Mutations in a minibinder designed against FlhA

Target, flagellar biosynthesis protein FlhA from Roseburia intestinalis (possibly a single domain): MTEYVRQSLKKAISSKYFPANETTSVITLDPKVEQEIMASVKQTEQGAYLTLDPETTKAIMNSVQNEVTKLENMGKTPIVITSPIVRMYFKKLTEDYFKDLIVVSYNEIESNVELQSVGIISRDGDK

Starting binder, 76 residues: MSLLEEVERILAKYGIYDDPEKRRAIAEKIIEFYEKYPPEFFILYLPHELGDVIKFNKEFRRMARELEEAIRRFSQ

Predicted structure:
Amino acid sequence: MTEYVRQSLKKAISSKYFPANETTSVITLDPKVEQEIMASVKQTEQGAYLTLDPETTKAIMNSVQNEVTKLENMGKTPIVITSPIVRMYFKKLTEDYFKDLIVVSYNEIESNVELQSVGIISRDGDK
Amino acid sequence: MSLLEEVERILAKYGIYDDPEKRRAIAEKIIEFYEKYPPEFFILYLPHELGDVIKFNKEFRRMARELEEAIRRFSQ
Repeated sequence: MTEYVRQSLKKAISSKYFPANETTSVITLDPKVEQEIMASVKQTEQGAYLTLDPETTKAIMNSVQNEVTKLENMGKTPIVITSPIVRMYFKKLTEDYFKDLIVVSYNEIESNVELQSVGIISRDGDK
Repeated sequence: MSLLEEVERILAKYGIYDDPEKRRAIAEKIIEFYEKYPPEFFILYLPHELGDVIKFNKEFRRMARELEEAIRRFSQ
């Protein structure tokens, strides 16, 4: 596959969620949540898994539900932006409960895209 | 020049807020952030704290690098 085709597919995928000429509302992760997710990663020969305690997991999942509901009530698609290193683990954490939640890392976003953070995922409920 | 003044200067260079009081408040939060968290999470912090429209582009990445470098210099 040529570099041109690879870049075209990436651009098409990015433009689906972040239309040019629009400001896209997104949800971000509290840095503490990103840090806790990364600290919980355990590497094995069969892959990586998360060792978050149940109380932290419940708090994060409740926060995700609240932010998703808020965006859906505004008629907007729920999109979470994470760091590149966290994206796959956050998706793993949430995919069984939030199958349609879009999780994108900030390095997958084209340089001309405008974003506005309208919510944050935190472990301690309200921010 | 203090670390706070240097962070304020970098923010002003990249056009972050015209209001000096708001700029200083953000600069204080940036310095506090680098005391608590890995610097690679910084790019997510600004959109949350600013609440403003932010483009994830080369200018934003350059500003984040300049901020990290300034903080590292004053920590030595």

The site combined helical target residues, including P31, E34, Q35 and Y106, with strand residues I81, T82 and E114 to Q116. The binder met it mainly through its third helix, which carried F41, I43, L44, Y45 and H48, and the following loop, which paired with the backbone of target L115. All structures and changes in binding were computed, not measured.

(1) The L44→R mutation replaced a leucine in binder helix 3 that lay against target E34, I81, T82, S83 and Y106. Recognition of the target was predicted to deteriorate. No reliable bound arrangement emerged, probably because a long, charged side chain was hard to bury there, even near E34. The starting design remained the current lead.

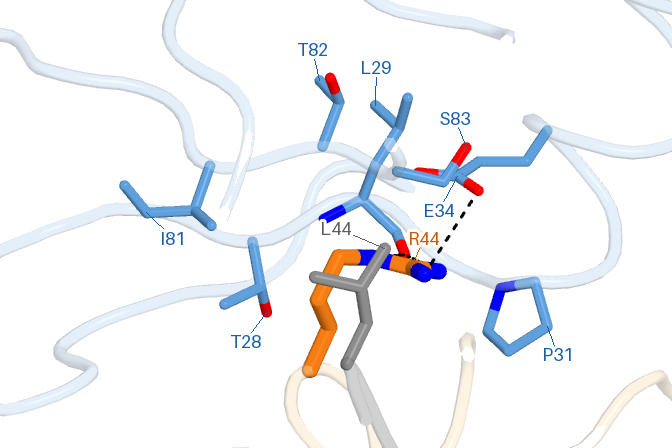
Binder L44→R near target E34, I81, T82 and S83, with the old side chain gray, the new one orange and target residues blue. Dashes in these pictures mark polar contacts in a single prediction; the description keeps to bonds found in a majority of the models.

(2) F56→W enlarged an aromatic residue in the binder loop that touched target Y106 and L115. With tryptophan introduced, predicted binding improved. W56 packed against target L115 and hydrogen-bonded with it backbone to backbone, while binder R61 reached the backbone of target V113 and binder K55 lost its salt bridge to target E114. The larger ring may have seated the loop better along the strand. This mutant became the current lead.

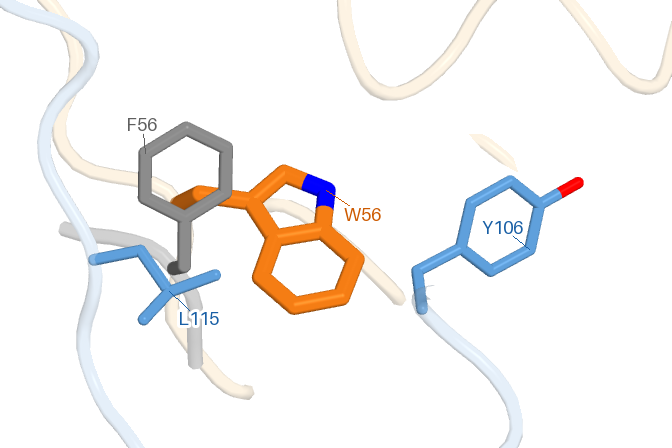
F56→W beside target Y106 and L115, with the old binder laid onto the new pose.

(3) G51→R added a side chain at a loop position that had no consistent target contact in the current lead. The mutant's computed affinity seemed essentially unchanged. R51 hydrogen-bonded through the backbone to target Q116 and rested against S117, but binder F41 lost target V86, so gains and losses may have cancelled. The mutation was not kept.

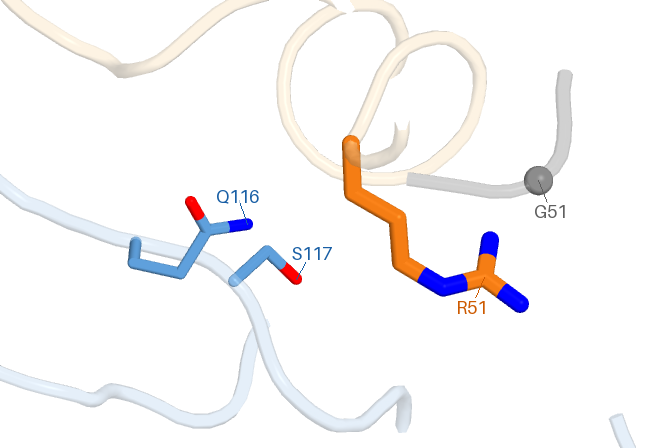
G51→R beside target Q116 and S117, with the old binder laid onto the new pose.

(4) F33→H and P47→F were made together. F33, in helix 2, touched target P31, whereas P47, in helix 3, made no lasting contact. With both mutations, the modelled complex seemed more tightly bound. H33 still touched P31, and F47 spread across target V26, T28, L115, Q116 and S117. The ring plausibly covered strand surface that proline had left unused, although neither mutation was tested alone. The double mutant became the current lead.

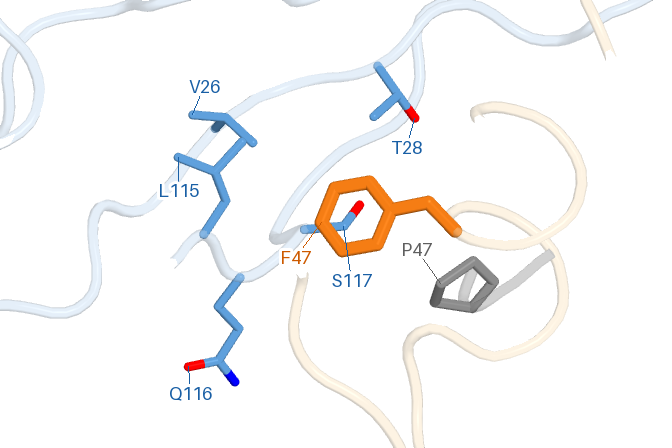
P47→F among target V26, T28, L115, Q116 and S117.

(5) R61→K altered a helix 4 arginine that hydrogen-bonded to the backbone of target I109 and E110 and touched S111. The prediction classed this mutant as affinity-neutral. Lysine bonded to the S111 backbone instead, suggesting that arginine's particular bonds were dispensable. R61 was retained.

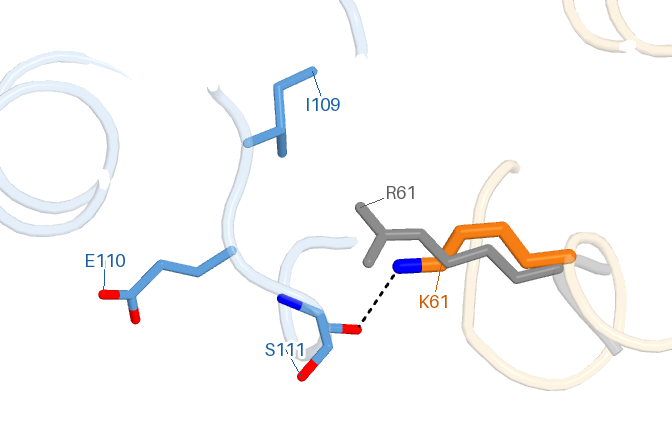
R61→K near target I109, E110 and S111.

(6) R61→I put a branched, nonpolar side chain in place of the same arginine, next to target I109 to S111. Recognition was expected to continue unaltered. I61 made no persistent target contact, so the original hydrogen bonds apparently contributed little, perhaps because water could satisfy the same groups. The current lead stood.

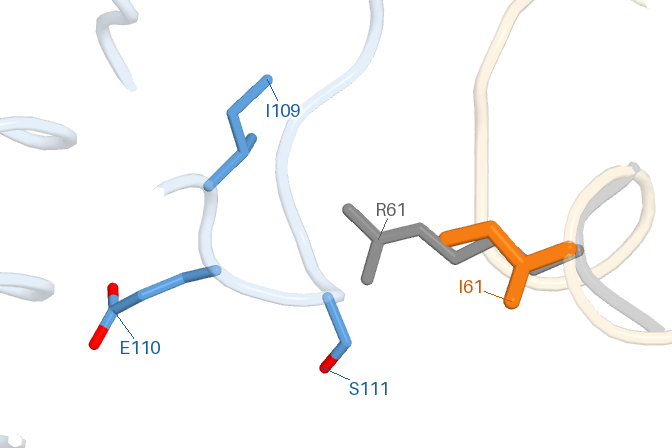
R61→I near target I109, E110 and S111.

(7) Y37→H changed a loop residue touching target Q35, and W56→L replaced the ring lying on target Y106 and L115. When both were introduced, predicted binding weakened sharply. H37 hydrogen-bonded to Q35, and L56 kept its packing and backbone bond with L115 but lost Y106. Reduced aromatic coverage was a likely cause, though the two effects could not be separated. Neither mutation was kept.

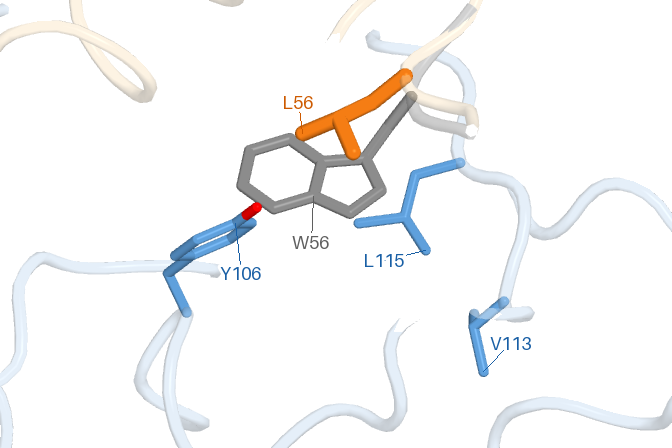
W56→L near target Y106, V113 and L115.

(8) F47→M was paired with K55→R. F47 covered target V26, T28 and L115 to S117, and loop residue K55 touched target T23 and E114. Computed affinity was far lower than that of the current lead. R55 added a hydrogen bond to T23 and a salt bridge to E114, while M47 lost V26 and Q116. The added polar bonds seemingly could not replace the ring's packing, although R55 was never tested alone. Both were discarded.

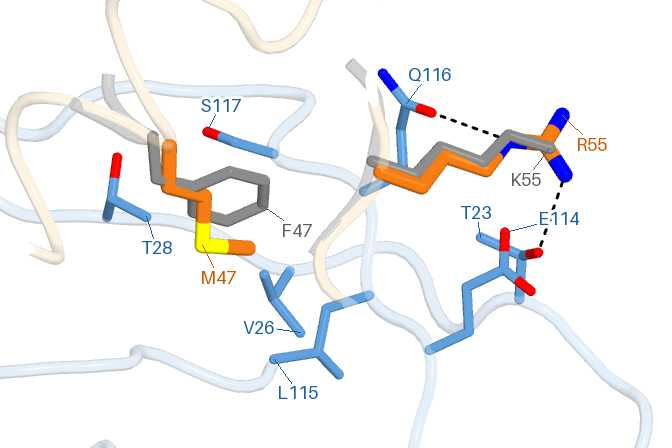
F47→M and K55→R with target T23, V26, T28 and E114 to S117.

(9) L44→Y enlarged the leucine that now packed against target I81, T82 and Y106. The modelled complex seemed more loosely bound. Y44 kept those contacts, reached T28 and E34, and hydrogen-bonded to the backbone of target L29 and I81. However, binder F41 lost target E34 and Q35, and binder E40 lost its backbone bond to target S83. Tyrosine may have gained its contacts at its neighbors' expense. L44 stayed.

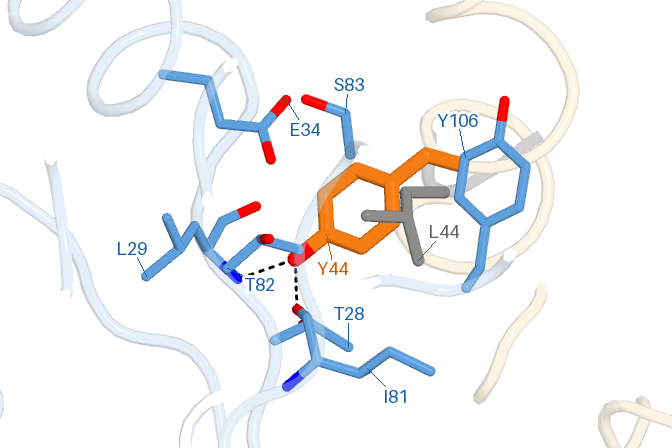
L44→Y among target T28, L29, E34, I81, T82, S83 and Y106.

(10) F47→V and W56→D replaced the rings that flanked target L115, with F47 also covering V26 and T28, and W56 touching Y106. The mutant was classed as strongly affinity-reducing in the prediction. It could not be placed on the target with confidence. Valine offered less surface, and aspartate put a charge where nonpolar packing had been; either could have contributed. The pair was dropped.

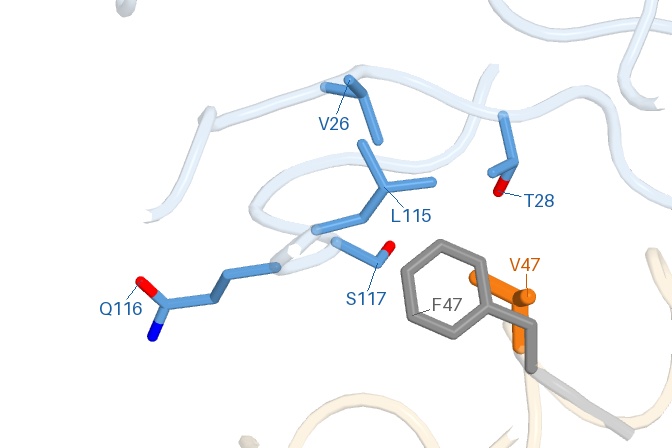
F47→V near target V26, T28, L115, Q116 and S117.

(11) R61→L exchanged the arginine bonded to the target I109 and E110 backbone for a leucine. Predicted recognition stayed about the same. L61 only grazed target S111, supporting the inference that this position bore little of the interface. The current lead was unchanged.

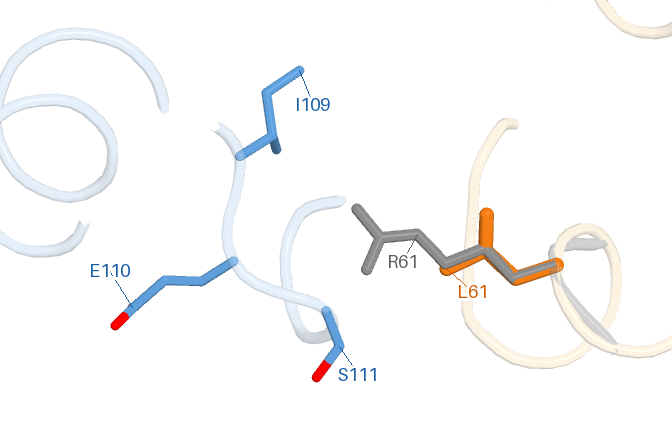
R61→L near target I109, E110 and S111.

(12) L44→A shortened the side chain lying against target I81, T82 and Y106. With alanine introduced, binding was predicted to weaken. A44 touched only Y106, and binder E40 lost its backbone bonds to target S83 and Y106. A methyl group was probably too small to fill the space, and the mutation was not adopted.

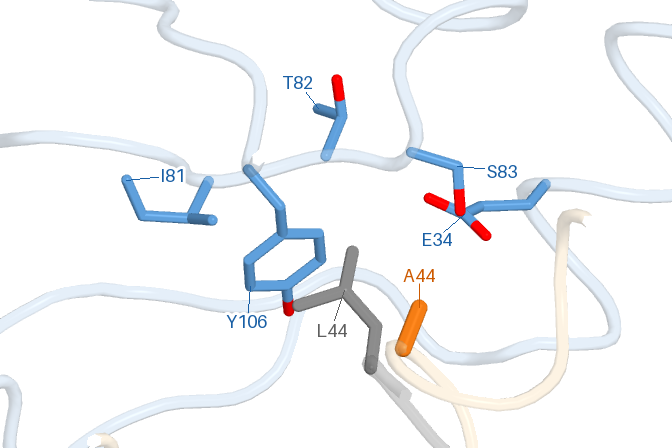
L44→A near target E34, I81, T82, S83 and Y106.

(13) Y45→A trimmed a helix 3 residue on target P31, and W56→I replaced the tryptophan on target Y106 and L115. The mutant's computed affinity appeared much lower. A45 still touched P31, and I56 kept the L115 backbone bond but lost Y106, while binder F47 lost target L115. As in mutant 7, that backbone bond seemed insufficient without the ring, though the loss of Y45 may also have mattered. Neither was carried forward.

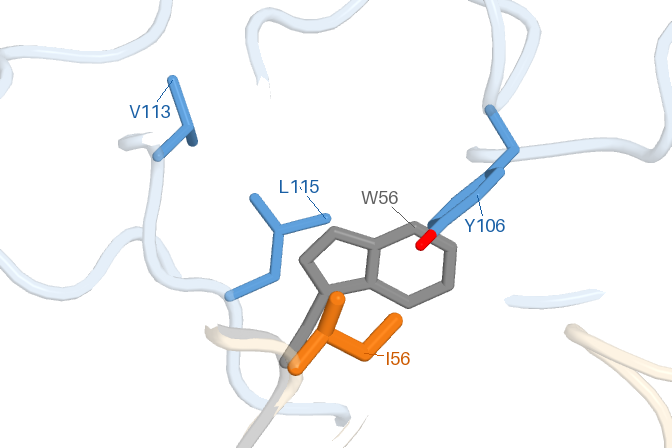
W56→I near target Y106, V113 and L115.

(14) F41→Y was combined with L44→Y in helix 3. F41 touched target E34, Q35, S83, I85 and V86, and L44 touched target I81, T82 and Y106. The modelled complex seemed just as tightly bound. Y44 again bonded to the target L29 and I81 backbone, while Y41 retained only E34 and S83. Y41 apparently offset the penalty of Y44 alone, but the contacts did not explain how. The current lead stood.

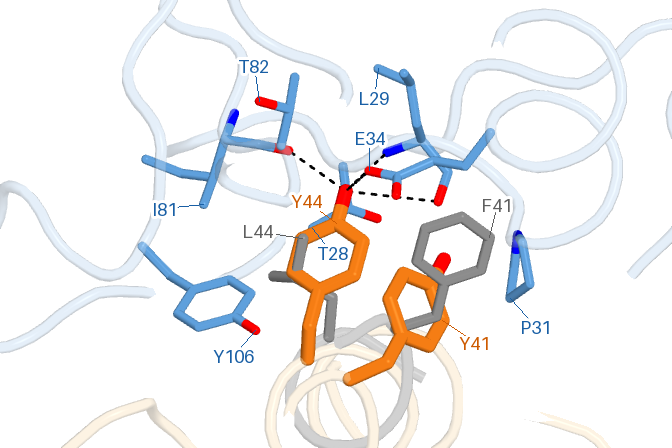
L44→Y and F41→Y among target T28, L29, P31, E34, I81, T82 and Y106.

(15) F41→Y was next paired with R61→F, changing the ring on target E34, Q35, S83, I85 and V86 and the arginine by target I109 to S111. The prediction classed this mutant as strongly affinity-reducing. No dependable complex was obtained. Y41 may have been tolerated only alongside Y44, or an aromatic ring at 61 may have been disruptive where other replacements were not. Both mutations were discarded.

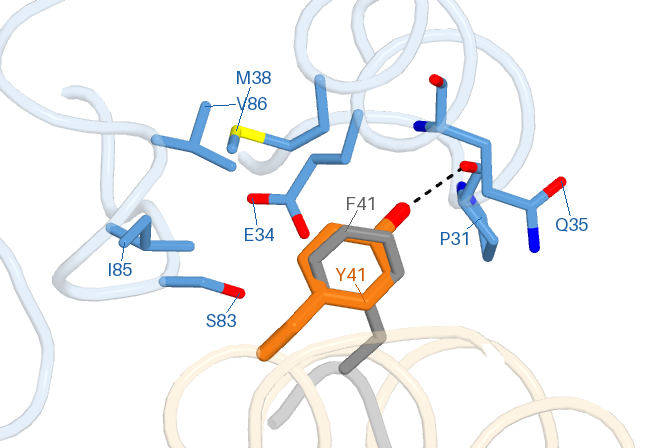
F41→Y near target P31, E34, Q35, M38, S83, I85 and V86.

(16) L44→N and F47→L altered the residues covering, respectively, target I81, T82 and Y106 and target V26, T28 and L115 to S117. Recognition was predicted to deteriorate greatly. N44 hydrogen-bonded to target E34 but lost I81 and Y106, and L47 touched only T28. A hydrogen bond was probably poor compensation for so much nonpolar packing. The pair was not kept.

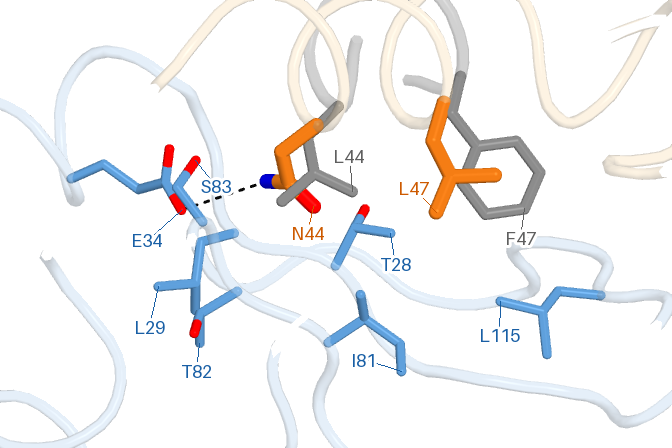
L44→N and F47→L among target T28, L29, E34, I81, T82, S83 and L115.

(17) F42→L, in helix 3, was made together with G51→R in the loop; neither original residue held a stable target contact. With both introduced, predicted binding improved greatly. R51 again made a backbone bond to target Q116 and lay against S117, while L42 stayed off the target. Binder Y37 gained target P31 and K32, and binder F41 gained P31. Because G51→R had been neutral in mutant 3, the gain may have come from L42 adjusting the binder's own packing, or from R51 working with the since-added F47. This mutant became the current lead.

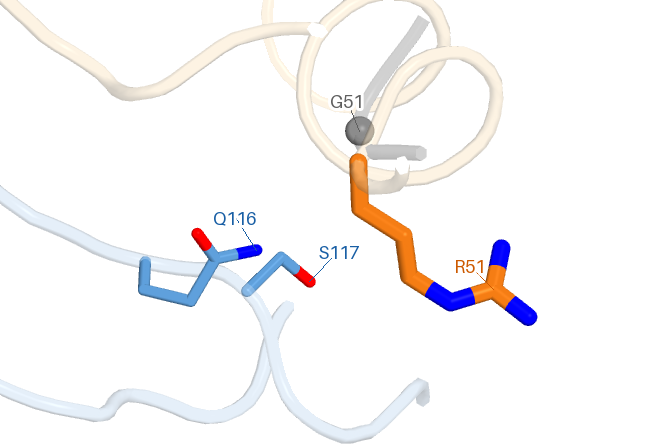
G51→R beside target Q116 and S117.

(18) F47→I alone replaced the ring spanning target V26, T28, L115, Q116 and S117. Computed affinity was lower than that of the current lead. I47 only brushed target T28, Y106 and S117, and binder W56 lost target Y106. This isolated a contribution from F47, whose broad, flat ring probably covered the strands better than an aliphatic side chain could. F47 was retained.

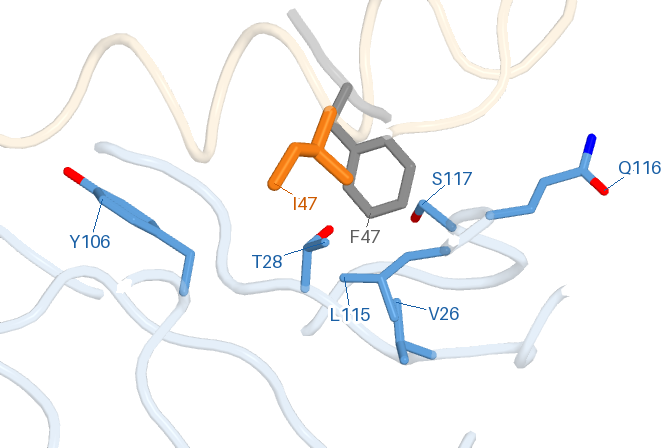
F47→I near target V26, T28, Y106, L115, Q116 and S117.

Mutant 17 was the best design overall, carrying F33→H, F42→L, P47→F, G51→R and F56→W. Its interface was modelled with confidence, and its predicted binding was far better than that of the starting design.

Final binder: MSLLEEVERILAKYGIYDDPEKRRAIAEKIIEHYEKYPPEFLILYLFHELRDVIKWNKEFRRMARELEEAIRRFSQ

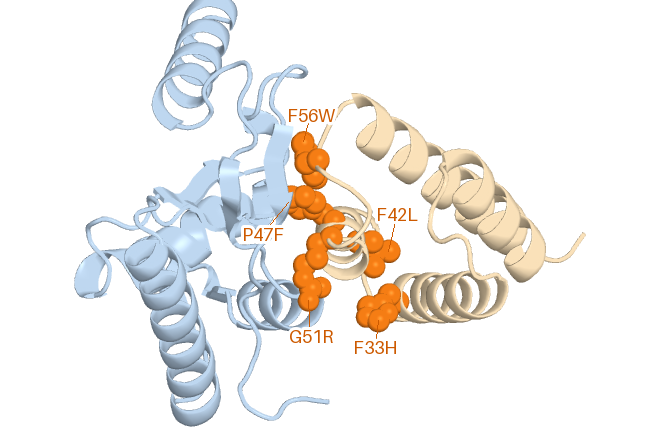
The final complex, with the target pale blue, the binder pale orange and side chains that differ from the start shown as orange spheres.

The predictions favored a binder whose interface rested on well-fitted hydrophobic side chains: leucine at 44 against target I81, T82 and Y106; phenylalanine at 47 across target V26, T28 and L115 to S117; and tryptophan at 56 on target Y106 and L115, supported by backbone pairing with that strand. Binder F41 covered the patch around target E34, Q35 and V86, and tyrosine there gave mixed results. L42 and R51 were favored as a pair, while position 61 accepted arginine, lysine, isoleucine or leucine about equally. The predictions argued against charged or small residues at 44, against tyrosine there on its own, and against non-aromatic residues at 47 or 56, although those at 56 were tested only in double mutants. New hydrogen bonds and salt bridges did not rescue mutants that gave up this packing.